# A nanobody at the surface of ribosomal protein bS16

The target was bacterial small ribosomal subunit protein bS16: MVKIRLRRMGSKFRPVYKIVAADARAPRDGKFIEALGHYNPNSKELVLNKELVEKWLSQGAKPTDTVANLLKKQK

The starting binder was this nanobody: EVQLVESGGGLVQPGGSLRLSCAASGFDFALYTMSWVRQAPGKGLEWIGRILILGSTDYNPSLKSLVTISRDNSKNTLYLQMNSLRAEDTATYYCAKDRNIGGGGGYGLDGLDYWGQGTTVTVSS

Modelled complex:
């Protein structure tokens, strides 16, 4: 099963996240299939490749609750 | 309580155009794929198409040139634009909610968990 989830980048004190399509069995911060964007929780900057996100959603990928809430804010 | 209320149906002449609306309430509309489905008198259900949460659309290939689906998440409203209507497009038109955020990977009627009561379109001279 493919998930759309956050992958931590940067340091543990100033994390920045990549938004990725990844196998659900893979570690959160491990191997992923495709990068879909990035998110900085400090600045609140959210960058998405909307076409790729919707491609994965249309193929049945499941966003985590955190990603789903970010997608809702994307207006 | 999930509610879907279609409107905009009526009588239209062949070759005409019509825009249907579906007002949604009782769920987080912006997070769900939405579909349009129709049923002609005496016929089975026919899936028209869907629109995903960021606006991408998928259509029944046989209806693709006839219809356009759009959504306005700020108004919790789903739309179906129909053009060049023919007598065989006479049907009751339903909006339906997918149970999954991304549409579950399947096309058509599978996975549609809540349906409106429908609005009737009659195409006749």
């Amino acid at each position: 099963m493919v998930k759309i989830r956050l992958r931590r980048m940067g340091s543990k004190f100033r994390p920045v996240y990549k938004i990725v399509a990844a196998d659900a069995r893979a570690p959160r911060d491990g191997k992923f299939i495709e990068a879909l964007g990035h998110y900085n929780p400090n600045s609140k900057e959210l960058v998405l490749n909307k076409e790729l996100v919707e491609k994965w959603l249309s193929q049945g990928a499941k966003p985590t609750d955190t990603v789903a809430n970010l997608l809702k804010k994307q207006k | 309580e999930v509610q879907l209320v279609e409107s905009g149906g009526g009588l239209v002449q062949p070759g005409g155009s019509l825009r249907l609306s579906c007002a949604a309430s009782g769920f987080d509309f912006a997070l769900y794929t939405m579909s349009w489905v129709r049923q002609a008198p005496g016929k089975g259900l026919e899936w028209i198409g869907r629109i995903l949460i960021l606006g991408s659309t998928d259509y029944n290939p046989s209806l693709k040139s006839l219809v356009t689906i759009s959504r306005d998440n700020s108004k919790n409203t789903l739309y179906l634009q129909m053009n060049s209507l023919r007598a065989e497009d006479t049907a009751t038109y339903y909006c339906a909610k997918d149970r999954n955020i991304g549409g579950g990977g399947g096309y058509g009627l599978d996975g549609l968990d809540y349906w409106g009561q429908g609005t009737t379109v009659t195409v006749s001279s």

The site was largely helical. The binder's CDR2 loop gathered around target Glu54, Leu57 and Ser58, CDR1 reached target Lys72, and CDR3 met target Lys62. Numbering runs sequentially along each chain, without an antibody scheme.

All structures and binding outcomes here were computed, and none was measured. Each design was built from and compared with the best so far, which we will call the reference.

## CDR2 and its neighboring loops

We began with tyrosine in place of Ser56 and aspartate in place of Asn100. The serine had hydrogen-bonded to target Glu54, and the asparagine to target Lys62. Predicted affinity decreased, and the starting design remained the reference. The binder could not be placed reliably, so neither swap could be singled out.

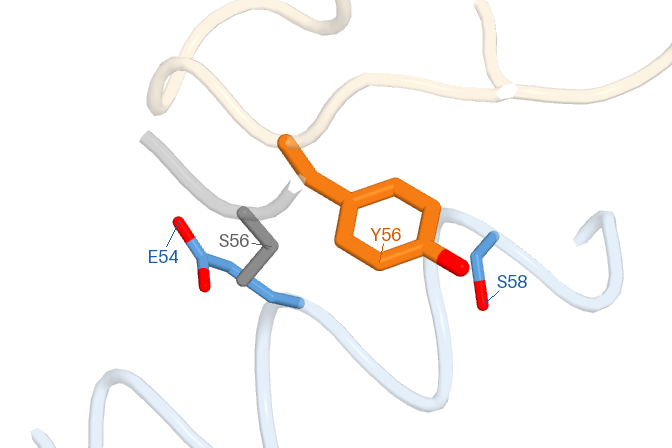
Tyrosine in place of Ser56 near target Glu54 and Ser58, with the old side chain gray, the new one orange and target residues blue. Throughout, dashed lines are the polar contacts of just the one model drawn; a bond that most other predictions lack is treated as absent in the text.

Next came isoleucine in place of Asp28 and asparagine in place of Leu52. The aspartate had formed a salt bridge with target Lys72, while the leucine lay against target Glu54, Leu57 and Ser58. This pair was predicted to be deleterious and was dropped. No dependable pose emerged, though losing either the charge pair or the nonpolar contact could have mattered.

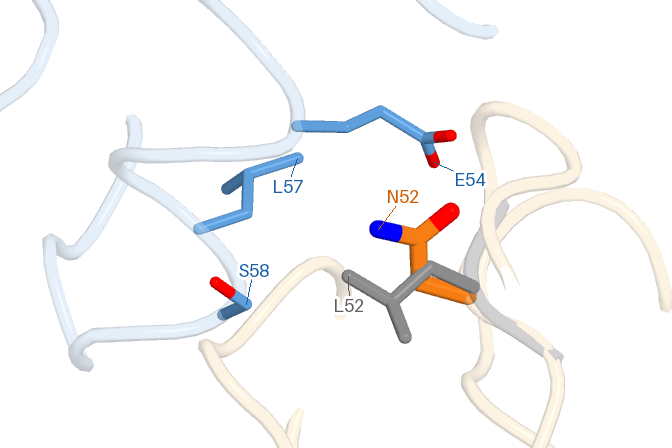
Asparagine in place of Leu52, overlaid on the earlier pose, near target Glu54, Leu57 and Ser58.

Then we had a single swap, tryptophan in place of Leu54, whose side chain had touched target Lys50, Val53 and Glu54. Predicted affinity increased, making this the reference. The indole kept those partners and also reached target Leu48, Leu71 and Gln74. Its broader surface probably outweighed the loss of a backbone hydrogen bond from binder Ile53 to target Glu54.

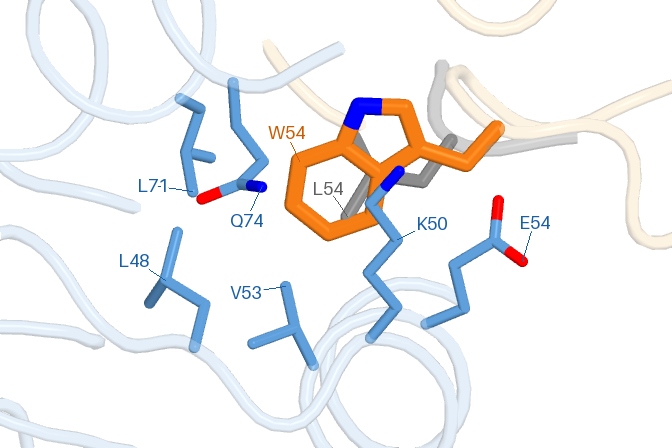
Tryptophan in place of Leu54, among target Leu48, Val53, Leu71 and Gln74.

The following design put leucine in place of Trp54, on that broad patch, and tyrosine in place of Ser56, still bonded to target Glu54. It underperformed in silico and lacked a reliable pose. This was simply the starting binder with Tyr56, which suggested that the tyrosine was poorly tolerated alongside Leu54.

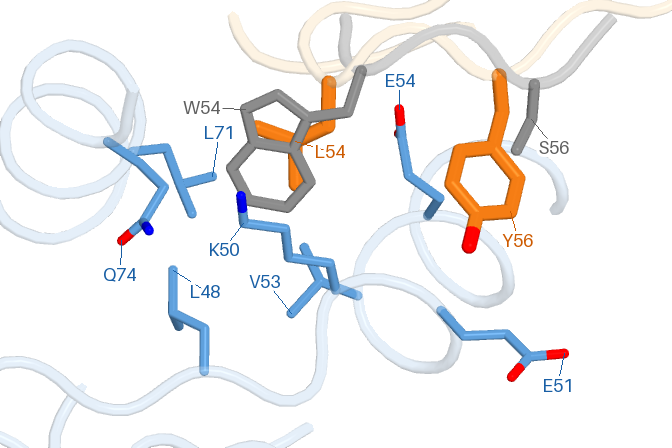
Leucine in place of Trp54 and tyrosine in place of Ser56, near target Val53, Glu54 and Leu71.

What about proline in place of Ile53, with tyrosine in place of Gly103? The isoleucine had rested on target Leu57 and Leu71, and the glycine had grazed that same Leu57. The design was predicted to bind far more weakly, and its placement was uncertain. Proline removes a backbone NH and tyrosine adds bulk, so either might have disturbed its loop.

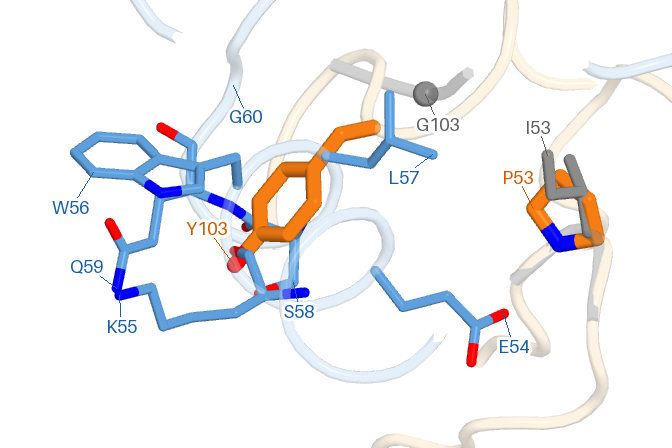
Proline in place of Ile53 and tyrosine in place of Gly103, overlaid on the earlier pose beside target Glu54 through Gly60.

Another design had tryptophan in place of Leu31, which touched target Lys72, and alanine in place of Gly55, whose backbone bonded to target Glu54. Predicted affinity decreased, so the Trp54 reference stood. Crowding in CDR1 was one possibility, but there was no trustworthy pose to explain the result.

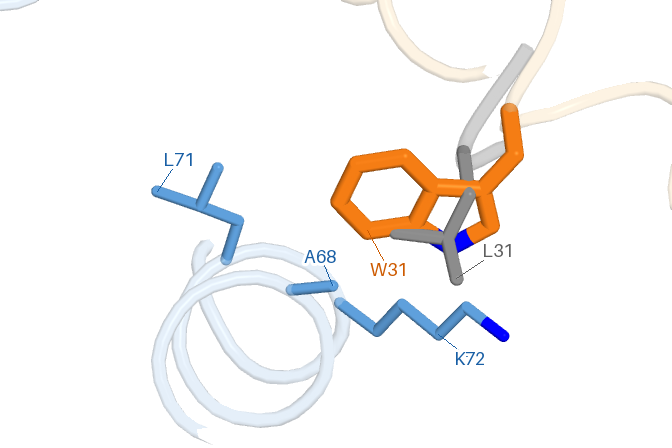
Tryptophan in place of Leu31, near target Ala68, Leu71 and Lys72.

Isoleucine in place of Trp54 came alone, changing the residue that spanned target Leu48, Val53 and Leu71. It was predicted to be strongly deleterious, and the binder found no settled position. Taken with the leucine comparison, this implied that hydrophobicity alone was insufficient and that the indole's size and shape mattered.

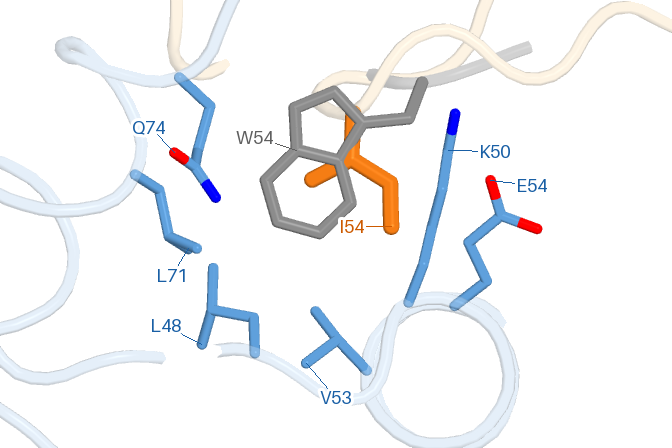
Isoleucine in place of Trp54, among target Leu48, Val53, Leu71 and Gln74.

## Around target Ser58

Tyrosine in place of Ser56 appeared again, now with arginine in place of Gly105. The serine had bonded to target Glu54, and the glycine had skimmed target Ser58, Gln59 and Gly60. The pair was predicted to be neutral and was not kept.

Tyr56 lay against target Glu54 and Ser58, and Arg105 against target Gln59. Binder Ile53 regained its backbone bond to target Glu54 but left target Leu57, while binder Gly55 lost its own bond. Gains and losses may have cancelled, with Trp54 or Arg105 perhaps making the tyrosine tolerable.

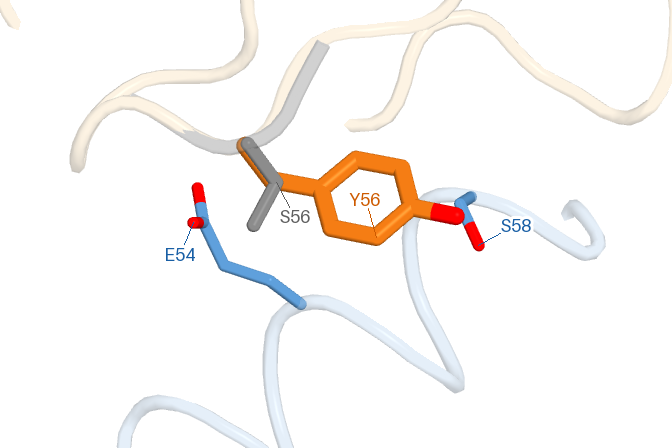
Tyrosine in place of Ser56, beside target Glu54 and Ser58.

We then saw lysine in place of Arg50, which had bonded to the backbone of target Ser58, and alanine in place of Gly105, which had brushed the same serine. Predicted affinity was essentially unchanged, and the reference stayed. Binder Lys50 made no lasting contact, but Ala105 formed a hydrogen bond with target Ser58, backbone to backbone. One bond plausibly compensated for the other.

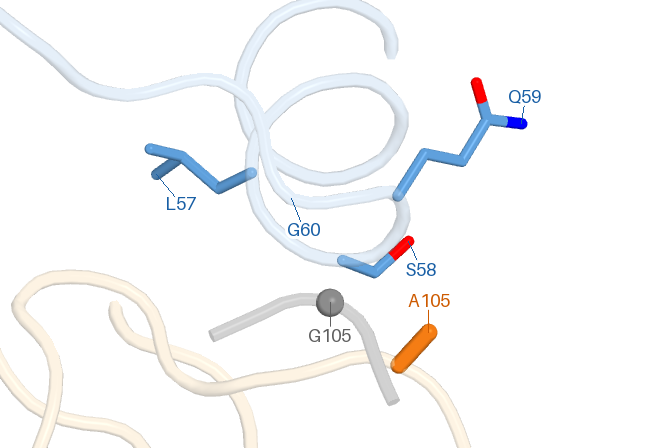
Alanine in place of Gly105, beside target Leu57 through Gly60.

The next design carried lysine in place of Ile53 and arginine in place of Ser56. The isoleucine had contacted target Leu57 and Leu71, and the serine target Glu54. It was predicted to bind more tightly, so both swaps joined Trp54 in the reference.

Both new residues bonded through their backbones to target Glu54. Lys53 also bonded to the backbone of target Gln74, while Arg56 stretched along target Glu54, Lys55 and Ser58 and hydrogen-bonded to that serine. Long side chains with polar tips apparently suited this surface, even though binder Asp28 lost its salt bridge to target Lys72. The credit belonged to the pair.

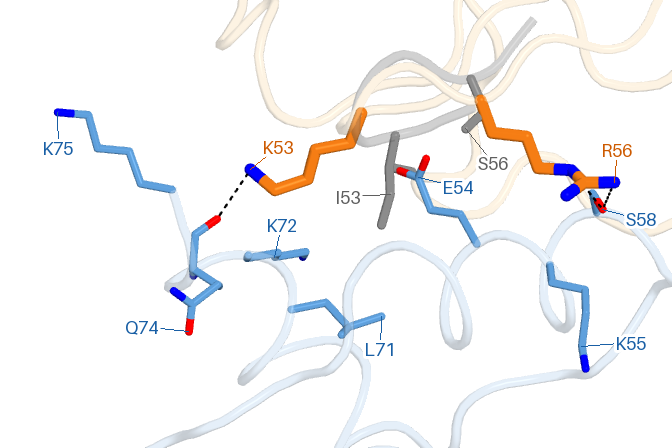
Lysine in place of Ile53 and arginine in place of Ser56, near target Glu54, Lys55, Ser58 and Gln74.

## From target Glu54 to the C-terminal tail

Now consider isoleucine in place of Lys53 and leucine in place of Trp54. The lysine had bonded to the backbone of target Gln74, and the tryptophan, besides covering its patch, now bonded to that of target Lys75. Predicted affinity decreased sharply. The restored residues resumed their original packing and binder Asp28 recovered its salt bridge, but both bonds to the tail vanished. Binder Arg56, which also lost touch with target Lys55, seemed unable to compensate.

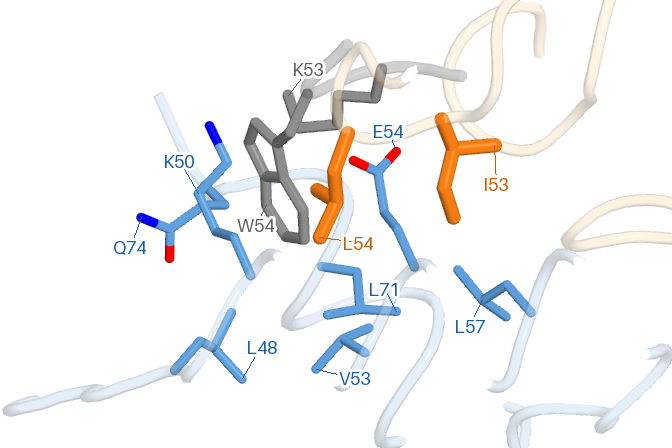
Isoleucine in place of Lys53 and leucine in place of Trp54, near target Val53, Leu57, Leu71 and Gln74.

Phenylalanine in place of Arg50 arrived with lysine in place of Arg56. Both arginines had hydrogen-bonded to target Ser58, the former to its backbone. This design underperformed by a wide margin in silico. Phe50 touched that serine and Lys56 retained the arginine's other contacts, yet neither bonded to it. Losing those bonds was a likely cost, despite a new one from binder Lys53 to the backbone of target Leu71.

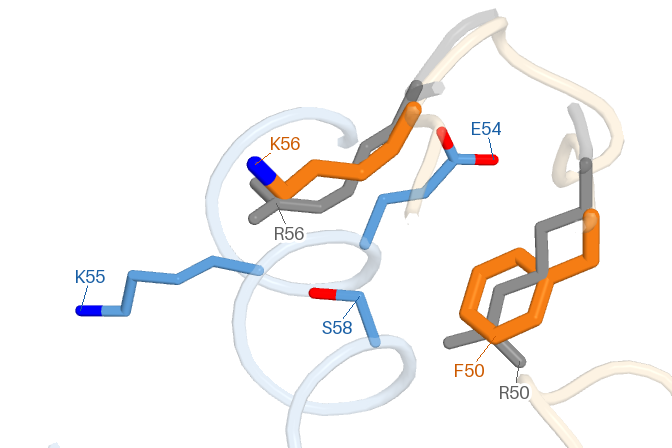
Phenylalanine in place of Arg50 and lysine in place of Arg56, beside target Glu54, Lys55 and Ser58.

From the same reference came leucine in place of Trp54 and tyrosine in place of Arg56. The old residues had covered the patch around target Leu71 and the helix face at target Ser58, respectively. The predicted loss of affinity was large, and no credible pose remained. As before, Leu54 with Tyr56 fared poorly, here presumably because two extensive sets of contacts were disturbed together.

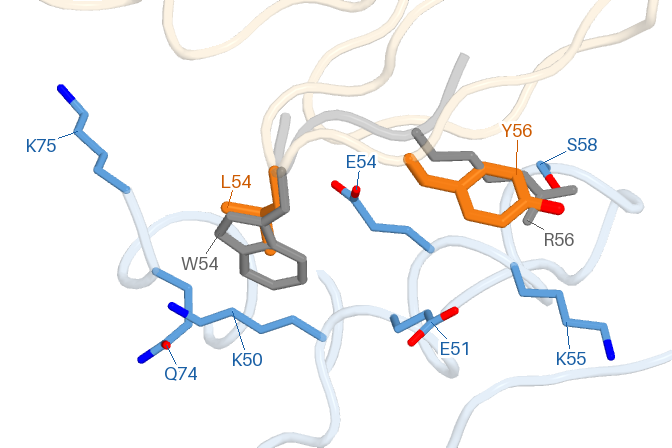
Leucine in place of Trp54 and tyrosine in place of Arg56, near target Glu54, Ser58, Gln74 and Lys75.

Then came phenylalanine in place of Leu52 and histidine in place of Gly55. The leucine by now touched only target Glu54, to which the glycine's backbone bonded. The pair was predicted to be beneficial and entered the reference.

Phe52 covered target Glu54, Leu57 and Ser58, and binder Asp58 gained a hydrogen bond to target Ser58. His55 lost the backbone bond and merely brushed the glutamate. Fuller packing by the phenyl ring was a plausible reason, although neither swap was tested alone.

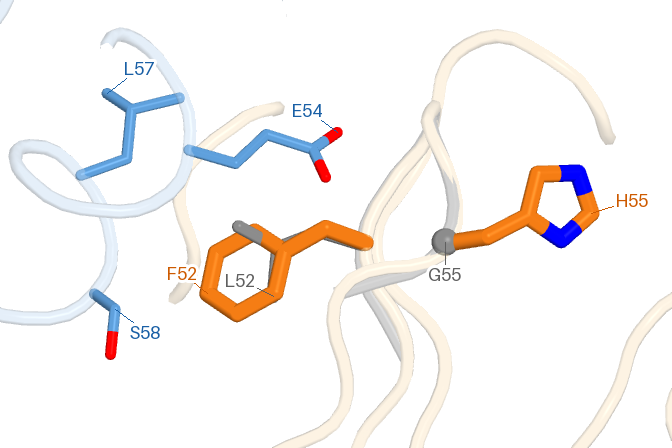
Phenylalanine in place of Leu52 and histidine in place of Gly55, beside target Glu54, Leu57 and Ser58.

## Target Lys72, Gln74 and Lys75

Glutamine in place of Lys53 changed only the residue that linked target Glu54 with the backbone of target Gln74. The binder was predicted to bind much more weakly and could not be positioned with confidence. Glutamine can also donate hydrogen bonds, so lysine's positive charge or longer reach was probably important.

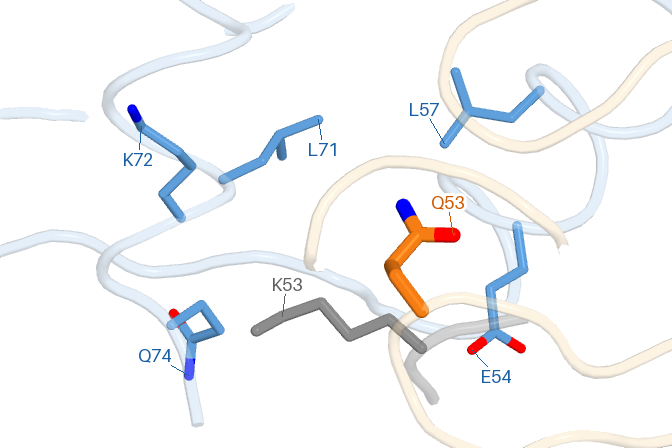
Glutamine in place of Lys53, near target Glu54, Leu71 and Gln74.

Outside CDR2, we had glycine in place of Leu31 and glycine in place of Asn100. The leucine had leaned on target Lys72, whereas the asparagine no longer had a consistent partner. Predicted affinity decreased steeply, with no clear pose. Lost packing or more flexible loops could each have been responsible.

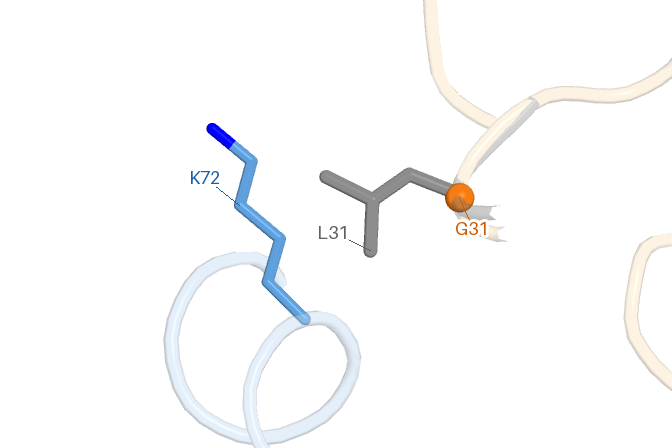
Glycine in place of Leu31, overlaid on the earlier pose beside target Lys72.

Valine in place of Trp54 was paired with serine in place of Gly105. The tryptophan's contacts had run from target Leu48 to Lys75, while the glycine just reached target Lys62. This design greatly underperformed in silico and gave no reliable placement. That fitted the pattern for smaller side chains at binder position 54, though the serine may have contributed.

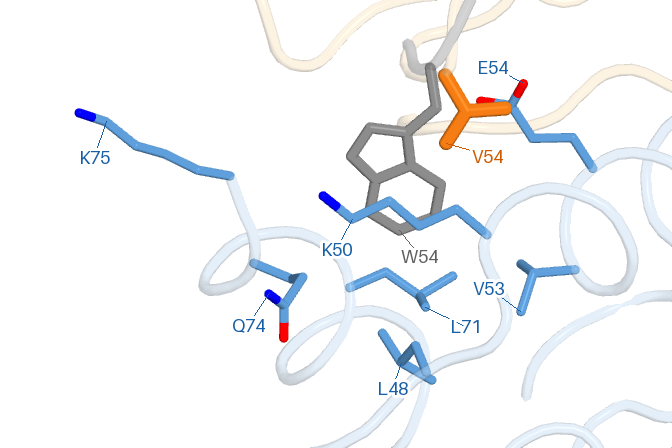
Valine in place of Trp54, overlaid on the earlier pose among target Leu48, Val53, Leu71 and Lys75.

## The interface as a whole

The best design carried Phe52, Lys53, Trp54, His55 and Arg56: EVQLVESGGGLVQPGGSLRLSCAASGFDFALYTMSWVRQAPGKGLEWIGRIFKWHRTDYNPSLKSLVTISRDNSKNTLYLQMNSLRAEDTATYYCAKDRNIGGGGGYGLDGLDYWGQGTTVTVSS

It was predicted to bind far more tightly than the start, although confidence in its modelled interface was only moderate.

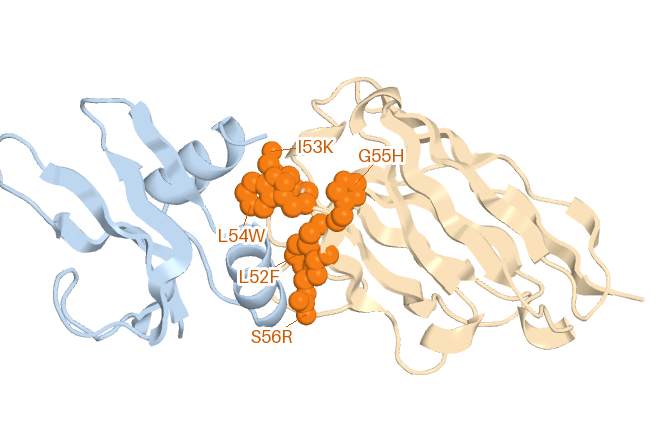
The whole final complex, with the target pale blue, the binder pale orange and side chains that differ from the start as orange spheres.

So what did this target want? The predictions favored an interface carried by CDR2, with backbone hydrogen bonds to target Glu54. The clearest preferences, each backed by a single swap, were tryptophan at binder position 54, covering target Leu48, Val53 and Leu71, and lysine over glutamine at 53, reaching the tail's backbone. With less certainty, they favored an aromatic ring at 52, arginine at 56, and hydrogen bonds to target Ser58, to which binder Arg50 and Asp58 also contributed. The value of binder His55 remained unclear.

The predictions argued most consistently against smaller aliphatic residues at binder position 54. Paired swaps also cautioned against proline at 53, asparagine at 52, replacing Arg50 and Arg56 together, and putting either glycine or tryptophan where binder Leu31 met target Lys72.